# Shaping a minibinder for a hemerythrin-like protein

Our target is a hemerythrin-like domain-containing protein from Rubricoccus marinus: MRGGMGEDMDTIHALLADHQAIERRVVDRSDGVETWTESDDPEVAARIREHVRQMDARLEDGRPIRRWDPLFAEIFEHADAITMEIEDTERGVRVVETSNDPYVVRLIQQHAHRAVSEFVDRGMDRAHEPTPLPEGY

We start from this 63-residue minibinder: SLISKLKFQIGMTEDALAELEDKKKAREERGEEPDEEDEREYEALEEKLEKLIEALRRAKAAQ

Computed backbone of the complex, before any changes:
Amino acid sequence: MRGGMGEDMDTIHALLADHQAIERRVVDRSDGVETWTESDDPEVAARIREHVRQMDARLEDGRPIRRWDPLFAEIFEHADAITMEIEDTERGVRVVETSNDPYVVRLIQQHAHRAVSEFVDRGMDRAHEPTPLPEGY
Amino acid sequence: SLISKLKFQIGMTEDALAELEDKKKAREERGEEPDEEDEREYEALEEKLEKLIEALRRAKAAQ
Repeated sequence: MRGGMGEDMDTIHALLADHQAIERRVVDRSDGVETWTESDDPEVAARIREHVRQMDARLEDGRPIRRWDPLFAEIFEHADAITMEIEDTERGVRVVETSNDPYVVRLIQQHAHRAVSEFVDRGMDRAHEPTPLPEGY
Repeated sequence: SLISKLKFQIGMTEDALAELEDKKKAREERGEEPDEEDEREYEALEEKLEKLIEALRRAKAAQ
């Protein structure tokens, strides 16, 4: 019933095409990150919720995306150390990502700031580029 | 830009192929036969990848 890579990639592509409709806020935590990803467009908001759950499933199942991106490859190597809590909001989704491993916390924060926020800001022009690992990692 | 979109689609297509390869390997390790739908999808993705690579080459040459 749940689709595979094609469905997940279609959702990602649609969000990147509509990146200008997405609003995002990131708050660092000592053990991870808290993020809000939202849109006034209800179709975009629904896709955001769908995407976050698709990625949670991939993390739980150890099914990587963006295998060519050094940050994403490293995140999936440590998937068992990441906890993701997802709560729908009226305009999208609130996510808390945490880890007991301080090195994994750095991966979580790098992903939130240097990958997802940049994808939202720049769309496809950024999304095809790799994301560096955190400094001193 | 067209080049950025093509590069992203190539990356996504390579991800999809790698996932099907992992799935096939996992099935083989369990003593299972290949999934026919997965095999058809793999062939379709290979064809798509070839077309994307050619489109990228042409887009770069036009610049």

The site combines target helices, carrying residues such as Ile12, Leu16, Met124 and His128, with a target loop that includes Arg63 through Trp68. The binder lays its first helix across both. All the structures and effects we will discuss come from computation, and none from experiment.

## The middle of the first helix

We begin by changing binder glycine 11 to asparagine. Predicted binding surpasses that of the starting design. Glycine only grazes target Trp68, whereas asparagine rests against it and hydrogen bonds to the backbone of target His128. Binder Phe8, Met12 and Asp15 also gain contact with that tryptophan, so the replacement seems to draw the whole patch together. This becomes our running best.

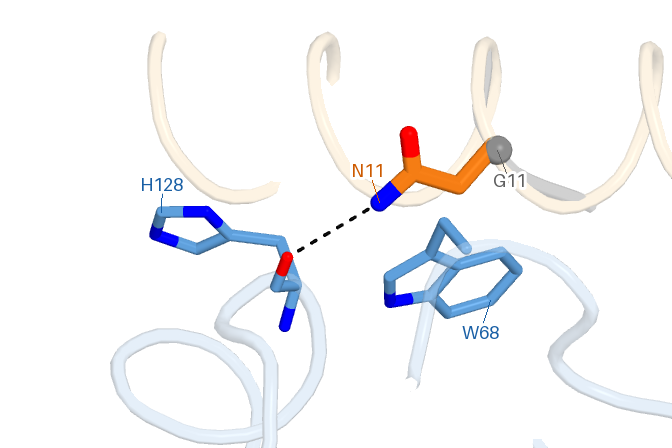
Binder glycine 11 to asparagine, with the old residue in gray, the new in orange, and target Trp68 and His128 in blue. Throughout, dashed lines are the polar contacts of just the one model drawn; the text goes by what most predictions agree on, which may be fewer bonds.

Next we change binder alanine 18 to leucine. In the modelled complex, this variant binds less favorably than the running best. Leucine meets target Arg67, as alanine does, and finds no new partner. Meanwhile binder Phe8, Met12 and Asp15 lose target Trp68, suggesting that the extra bulk shifts how the helix sits. We keep alanine.

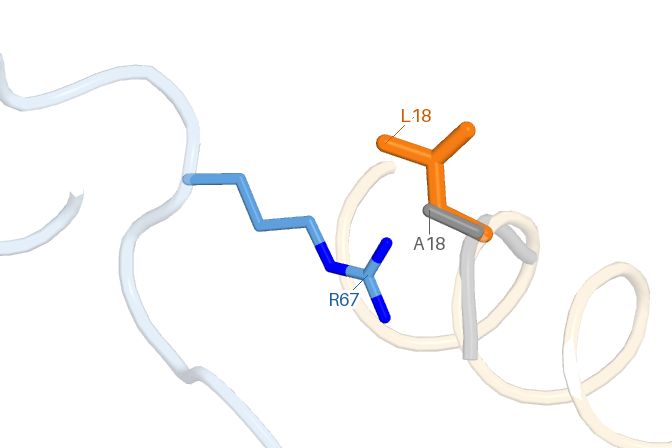
Binder alanine 18 to leucine, beside target Arg67.

Now take two binder replacements together, asparagine 11 to isoleucine and aspartate 15 to phenylalanine. The computed verdict is strongly destabilizing for binding. Asn11 hydrogen bonds to the target backbone at His128, and Asp15 does so at Arg66 and Arg67. Neither hydrophobic newcomer can make those side-chain bonds. But the variant cannot be placed reliably, and we cannot divide the blame.

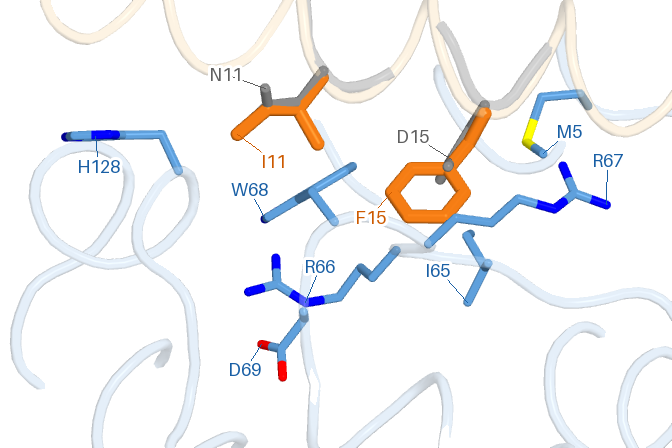
Binder asparagine 11 to isoleucine and aspartate 15 to phenylalanine, overlaid on the earlier pose near target Arg66, Arg67, Trp68 and His128.

## The patch around target Met124 and His128

Suppose we change binder lysine 5 to glutamate. We can expect it to bind about as well as the running best. Lysine only brushes target His13 and Met124, while glutamate hydrogen bonds to His13. Binder Phe8 also reaches that histidine but loses target Trp68 and His128, so gains and losses may cancel. We leave this replacement behind.

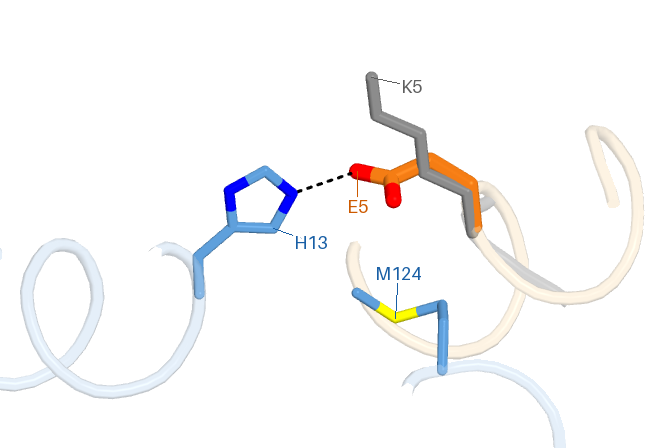
Binder lysine 5 to glutamate, with target His13 and Met124.

Our next step changes binder asparagine 11 to tryptophan. It is predicted to be much the weaker binder. The large ring lies against target Met9, Arg66 and Trp68, but the bond to the backbone of target His128 disappears, as does the one between binder Ser1 and target Asp125. Extra surface apparently cannot substitute for a compact polar fit.

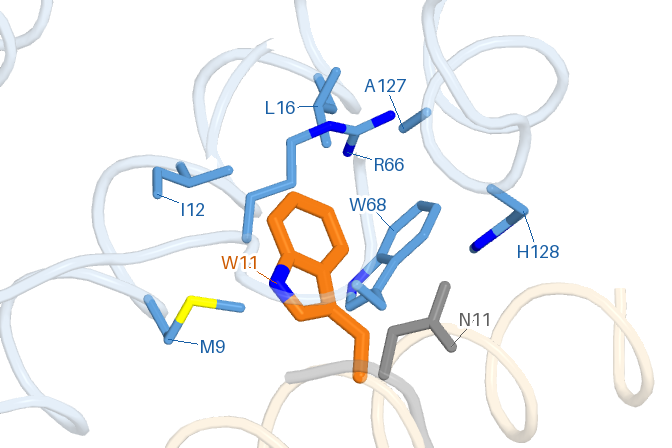
Binder asparagine 11 to tryptophan, among target residues including Met9, Arg66, Trp68 and His128.

Now we change binder serine 4 to leucine. Computed binding trails far behind the running best. Serine hydrogen bonds to target Asp125, whereas leucine leans on target His128. The effects spread: binder Ser1 and Asn11 lose their hydrogen bonds to the target, and binder Phe8 loses target Ile12. A bulky residue here may wedge the helix out of place.

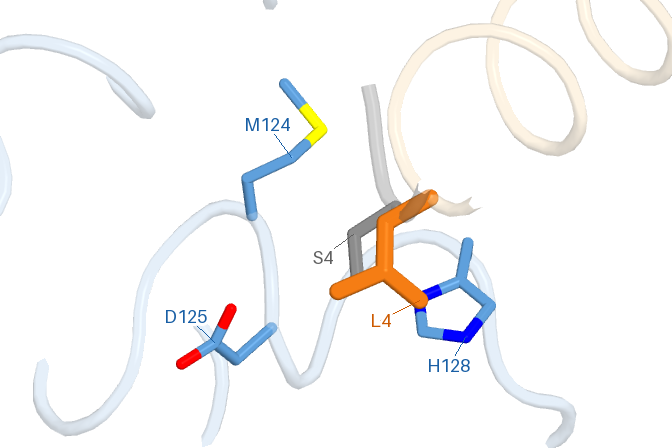
Binder serine 4 to leucine, with target Met124, Asp125 and His128.

What about binder lysine 5 to tyrosine? In the model, it binds about as favorably as the running best. The ring turns a glancing contact with target Met124 into real packing, but that seems to add little. The running best is unchanged.

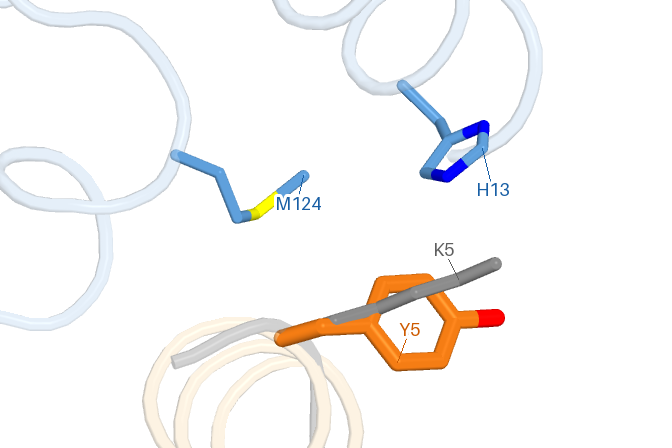
Binder lysine 5 to tyrosine, with target His13 and Met124.

## Along the helix face

We now pair binder lysine 5 to tyrosine with alanine 18 to leucine. The combination is predicted to destabilize binding. Tyr5 touches target His13 and Met124, and Leu18 stays against target Arg67, but binder Phe8, Met12 and Asp15 again let go of target Trp68. Having seen each replacement alone, we can reasonably suspect the leucine.

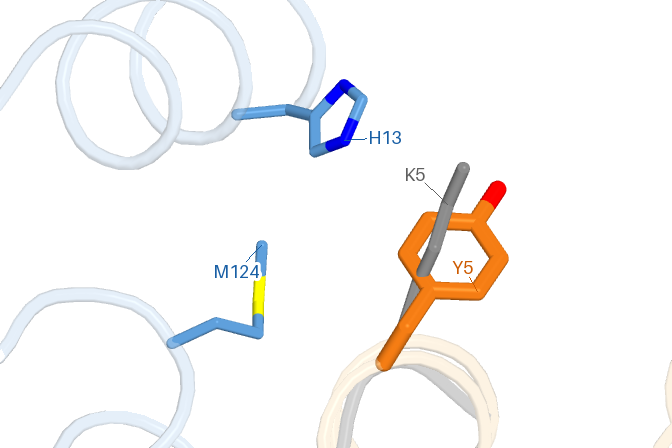
Binder lysine 5 to tyrosine in the paired variant, with target His13 and Met124.

If we change binder glutamate 19 to methionine, the prediction is far worse binding. Glutamate lies against target Met5 and forms salt bridges with target Arg58 and Arg63. Methionine has comparable reach but no charge. Losing that attraction is a plausible cause, though the variant gives us no trustworthy structure to inspect.

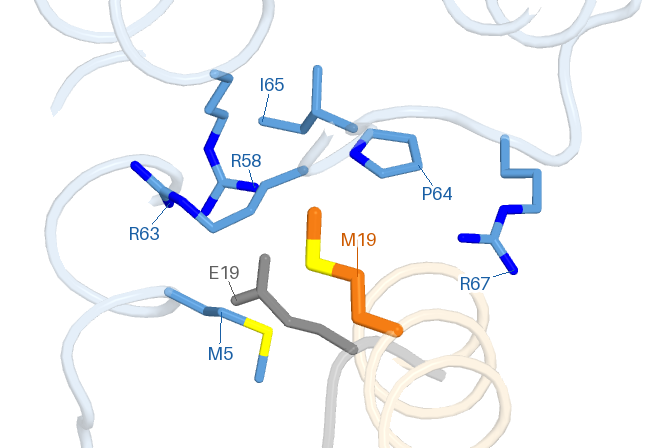
Binder glutamate 19 to methionine, near target Met5, Arg58 and Arg63.

The next variant changes binder phenylalanine 8 to glutamine and, on the second helix, lysine 48 to arginine. It is computed to be a much weaker binder, with no dependable placement. Phe8 normally nestles among target Ile12, Leu16, Trp68, Met124, Ala127 and His128, while Lys48 hardly reaches target Met9. Polar glutamine should suit that largely hydrophobic pocket poorly, but this step does not separate the replacements.

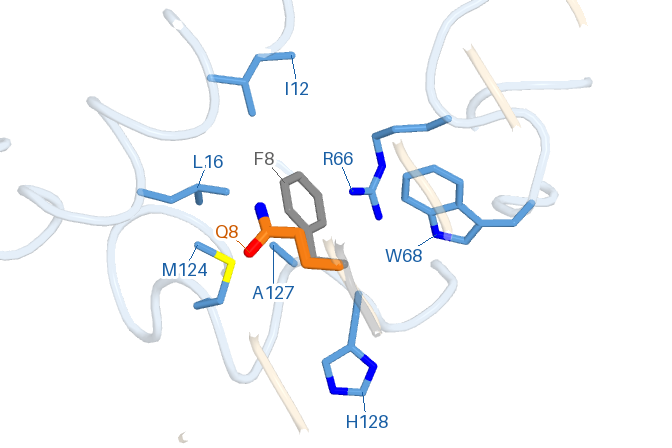
Binder phenylalanine 8 to glutamine, overlaid on the earlier pose among target residues including Ile12, Leu16, Trp68 and Met124.

## The amino-terminal turns

Now we combine binder lysine 5 to tyrosine with glutamine 9 to glutamate. Predicted binding exceeds that of the running best. Tyr5 rests on target Met124. Where Gln9 has no consistent partner, Glu9 hydrogen bonds to target His13, which binder Phe8 now touches too. Since tyrosine alone is neutral, the gain probably comes from glutamate, by itself or together with tyrosine. Placement seems to matter, because reaching the same histidine from binder position 5 brings no net gain. We carry both replacements forward, alongside Asn11.

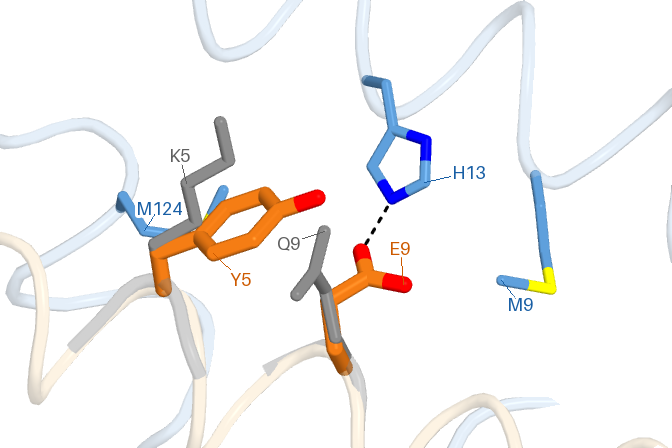
Binder lysine 5 to tyrosine and glutamine 9 to glutamate, with target Met9, His13 and Met124.

From there we change binder serine 4 to alanine and glutamate 9 to aspartate. Modelled binding is about as favorable as in the new running best. The shorter acid still hydrogen bonds to target His13. Alanine gives up the bond to target Asp125 but fits against target Met124 and His128, which suggests that serine's hydroxyl is dispensable. We stay with Ser4 and Glu9.

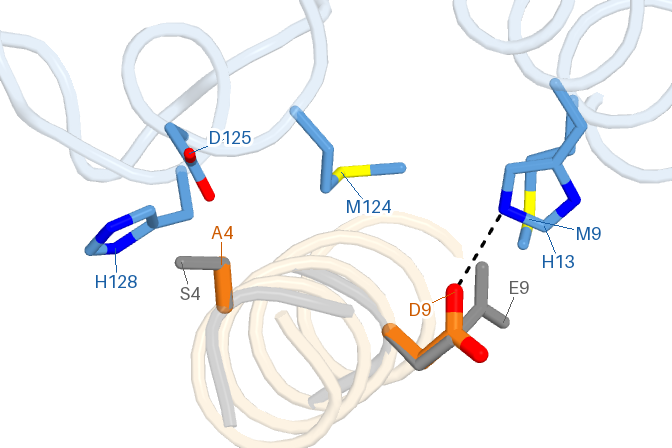
Binder serine 4 to alanine and glutamate 9 to aspartate, near target His13, Met124, Asp125 and His128.

Next comes binder lysine 7 to methionine, and the computed verdict is neutral. Both side chains lie against target His128, so this contact probably relies on a long, flexible chain more than on charge. Lysine stays.

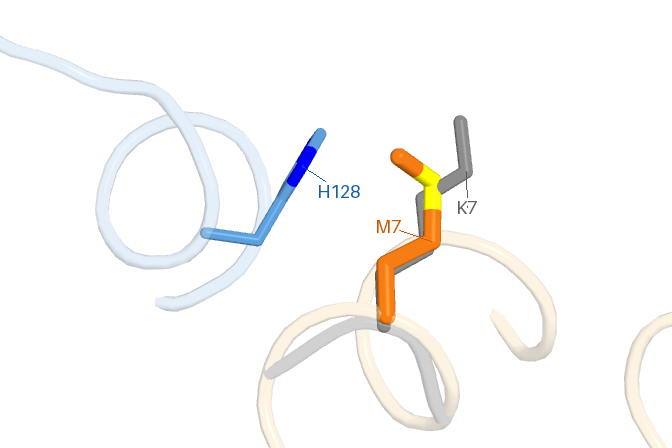
Binder lysine 7 to methionine, beside target His128.

If we change binder serine 4 to proline, we expect much the same binding. Proline contacts target Met124 and His128, and the hydrogen bonds from binder positions 1 and 4 to target Asp125 are gone. Helices often accept proline in their first turn. Taken with alanine and leucine, this suggests that compactness matters more here than hydrogen bonding. We keep serine.

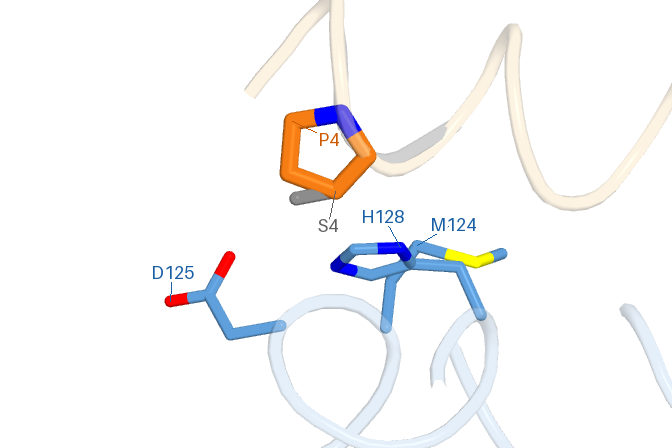
Binder serine 4 to proline, with target Met124, Asp125 and His128.

## The target's arginine-rich loop

Here we change binder glutamate 19 to tryptophan. This variant is predicted to be the weaker binder. The ring settles against target Arg63 and Pro64, but the salt bridges to target Arg58 and Arg63 vanish. As with methionine, a neutral side chain seems a poor exchange for an acid beside these positive charges.

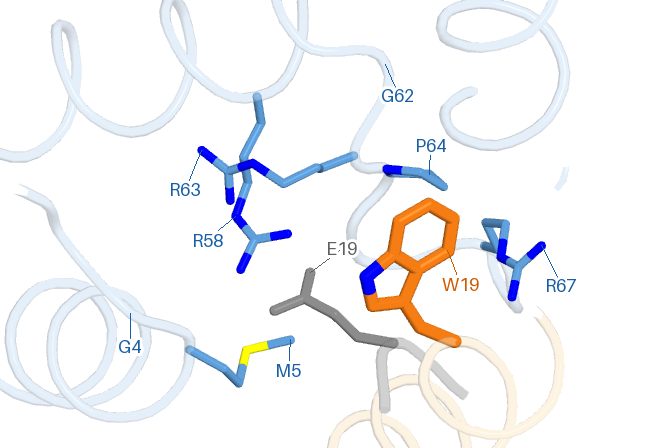
Binder glutamate 19 to tryptophan, near target Arg58, Arg63 and Pro64.

Now we change binder aspartate 15 to lysine and glutamate 19 to glutamine. Computed binding falls far short of the running best. The binder adopts a different pose, and neither new residue holds a consistent target contact. Removing acids and adding a positive charge beside the target's arginines plausibly turns attraction into repulsion, though neither replacement is tested alone.

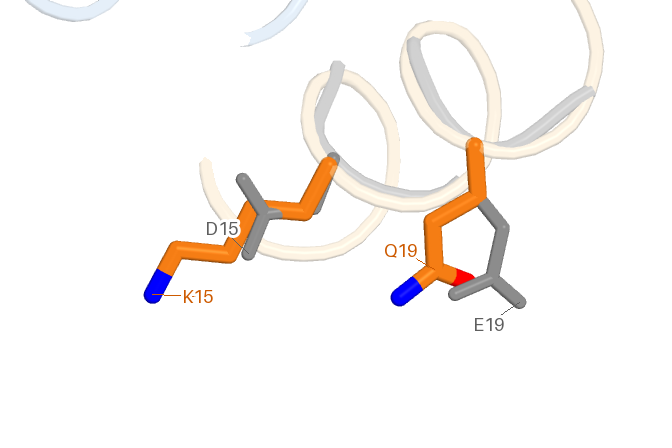
Binder aspartate 15 to lysine and glutamate 19 to glutamine, with the old binder overlaid on the new pose and no target residue near enough to draw.

## The whole interface

The best design overall is this one: SLISYLKFEINMTEDALAELEDKKKAREERGEEPDEEDEREYEALEEKLEKLIEALRRAKAAQ

It carries glycine 11 to asparagine, lysine 5 to tyrosine and glutamine 9 to glutamate. Its interface is modelled with confidence, and it is predicted to bind far better than our starting design.

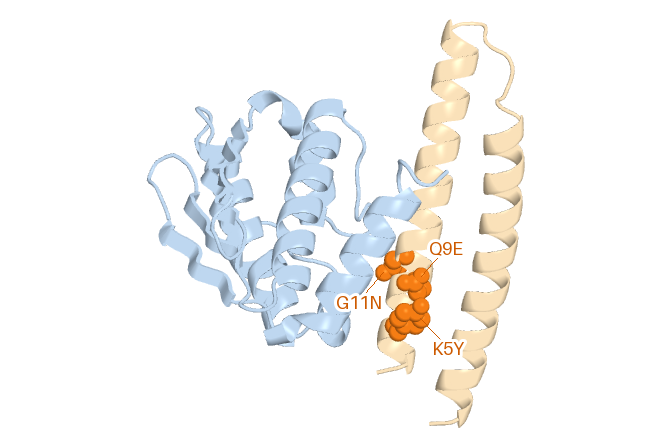
The final complex, with the target in pale blue, the binder in pale orange, and side chains that differ from the start as orange spheres.

So what does this target want? The predictions favor a helix with a compact polar residue, asparagine, at binder position 11, reaching target Trp68 and the backbone of His128. They favor an acid at binder position 9 for target His13, and another at 19 for target Arg58 and Arg63. They also support keeping binder Phe8 in the hydrophobic pocket and binder Asp15 against the loop backbone, although that evidence comes from paired replacements.

Binder positions 5 and 7 appear tolerant, while 4 and 18 do best when small. The predictions warn against leucine at either of those small positions, against large hydrophobic residues at 11, and against stripping negative charge from the face that meets the target's arginines.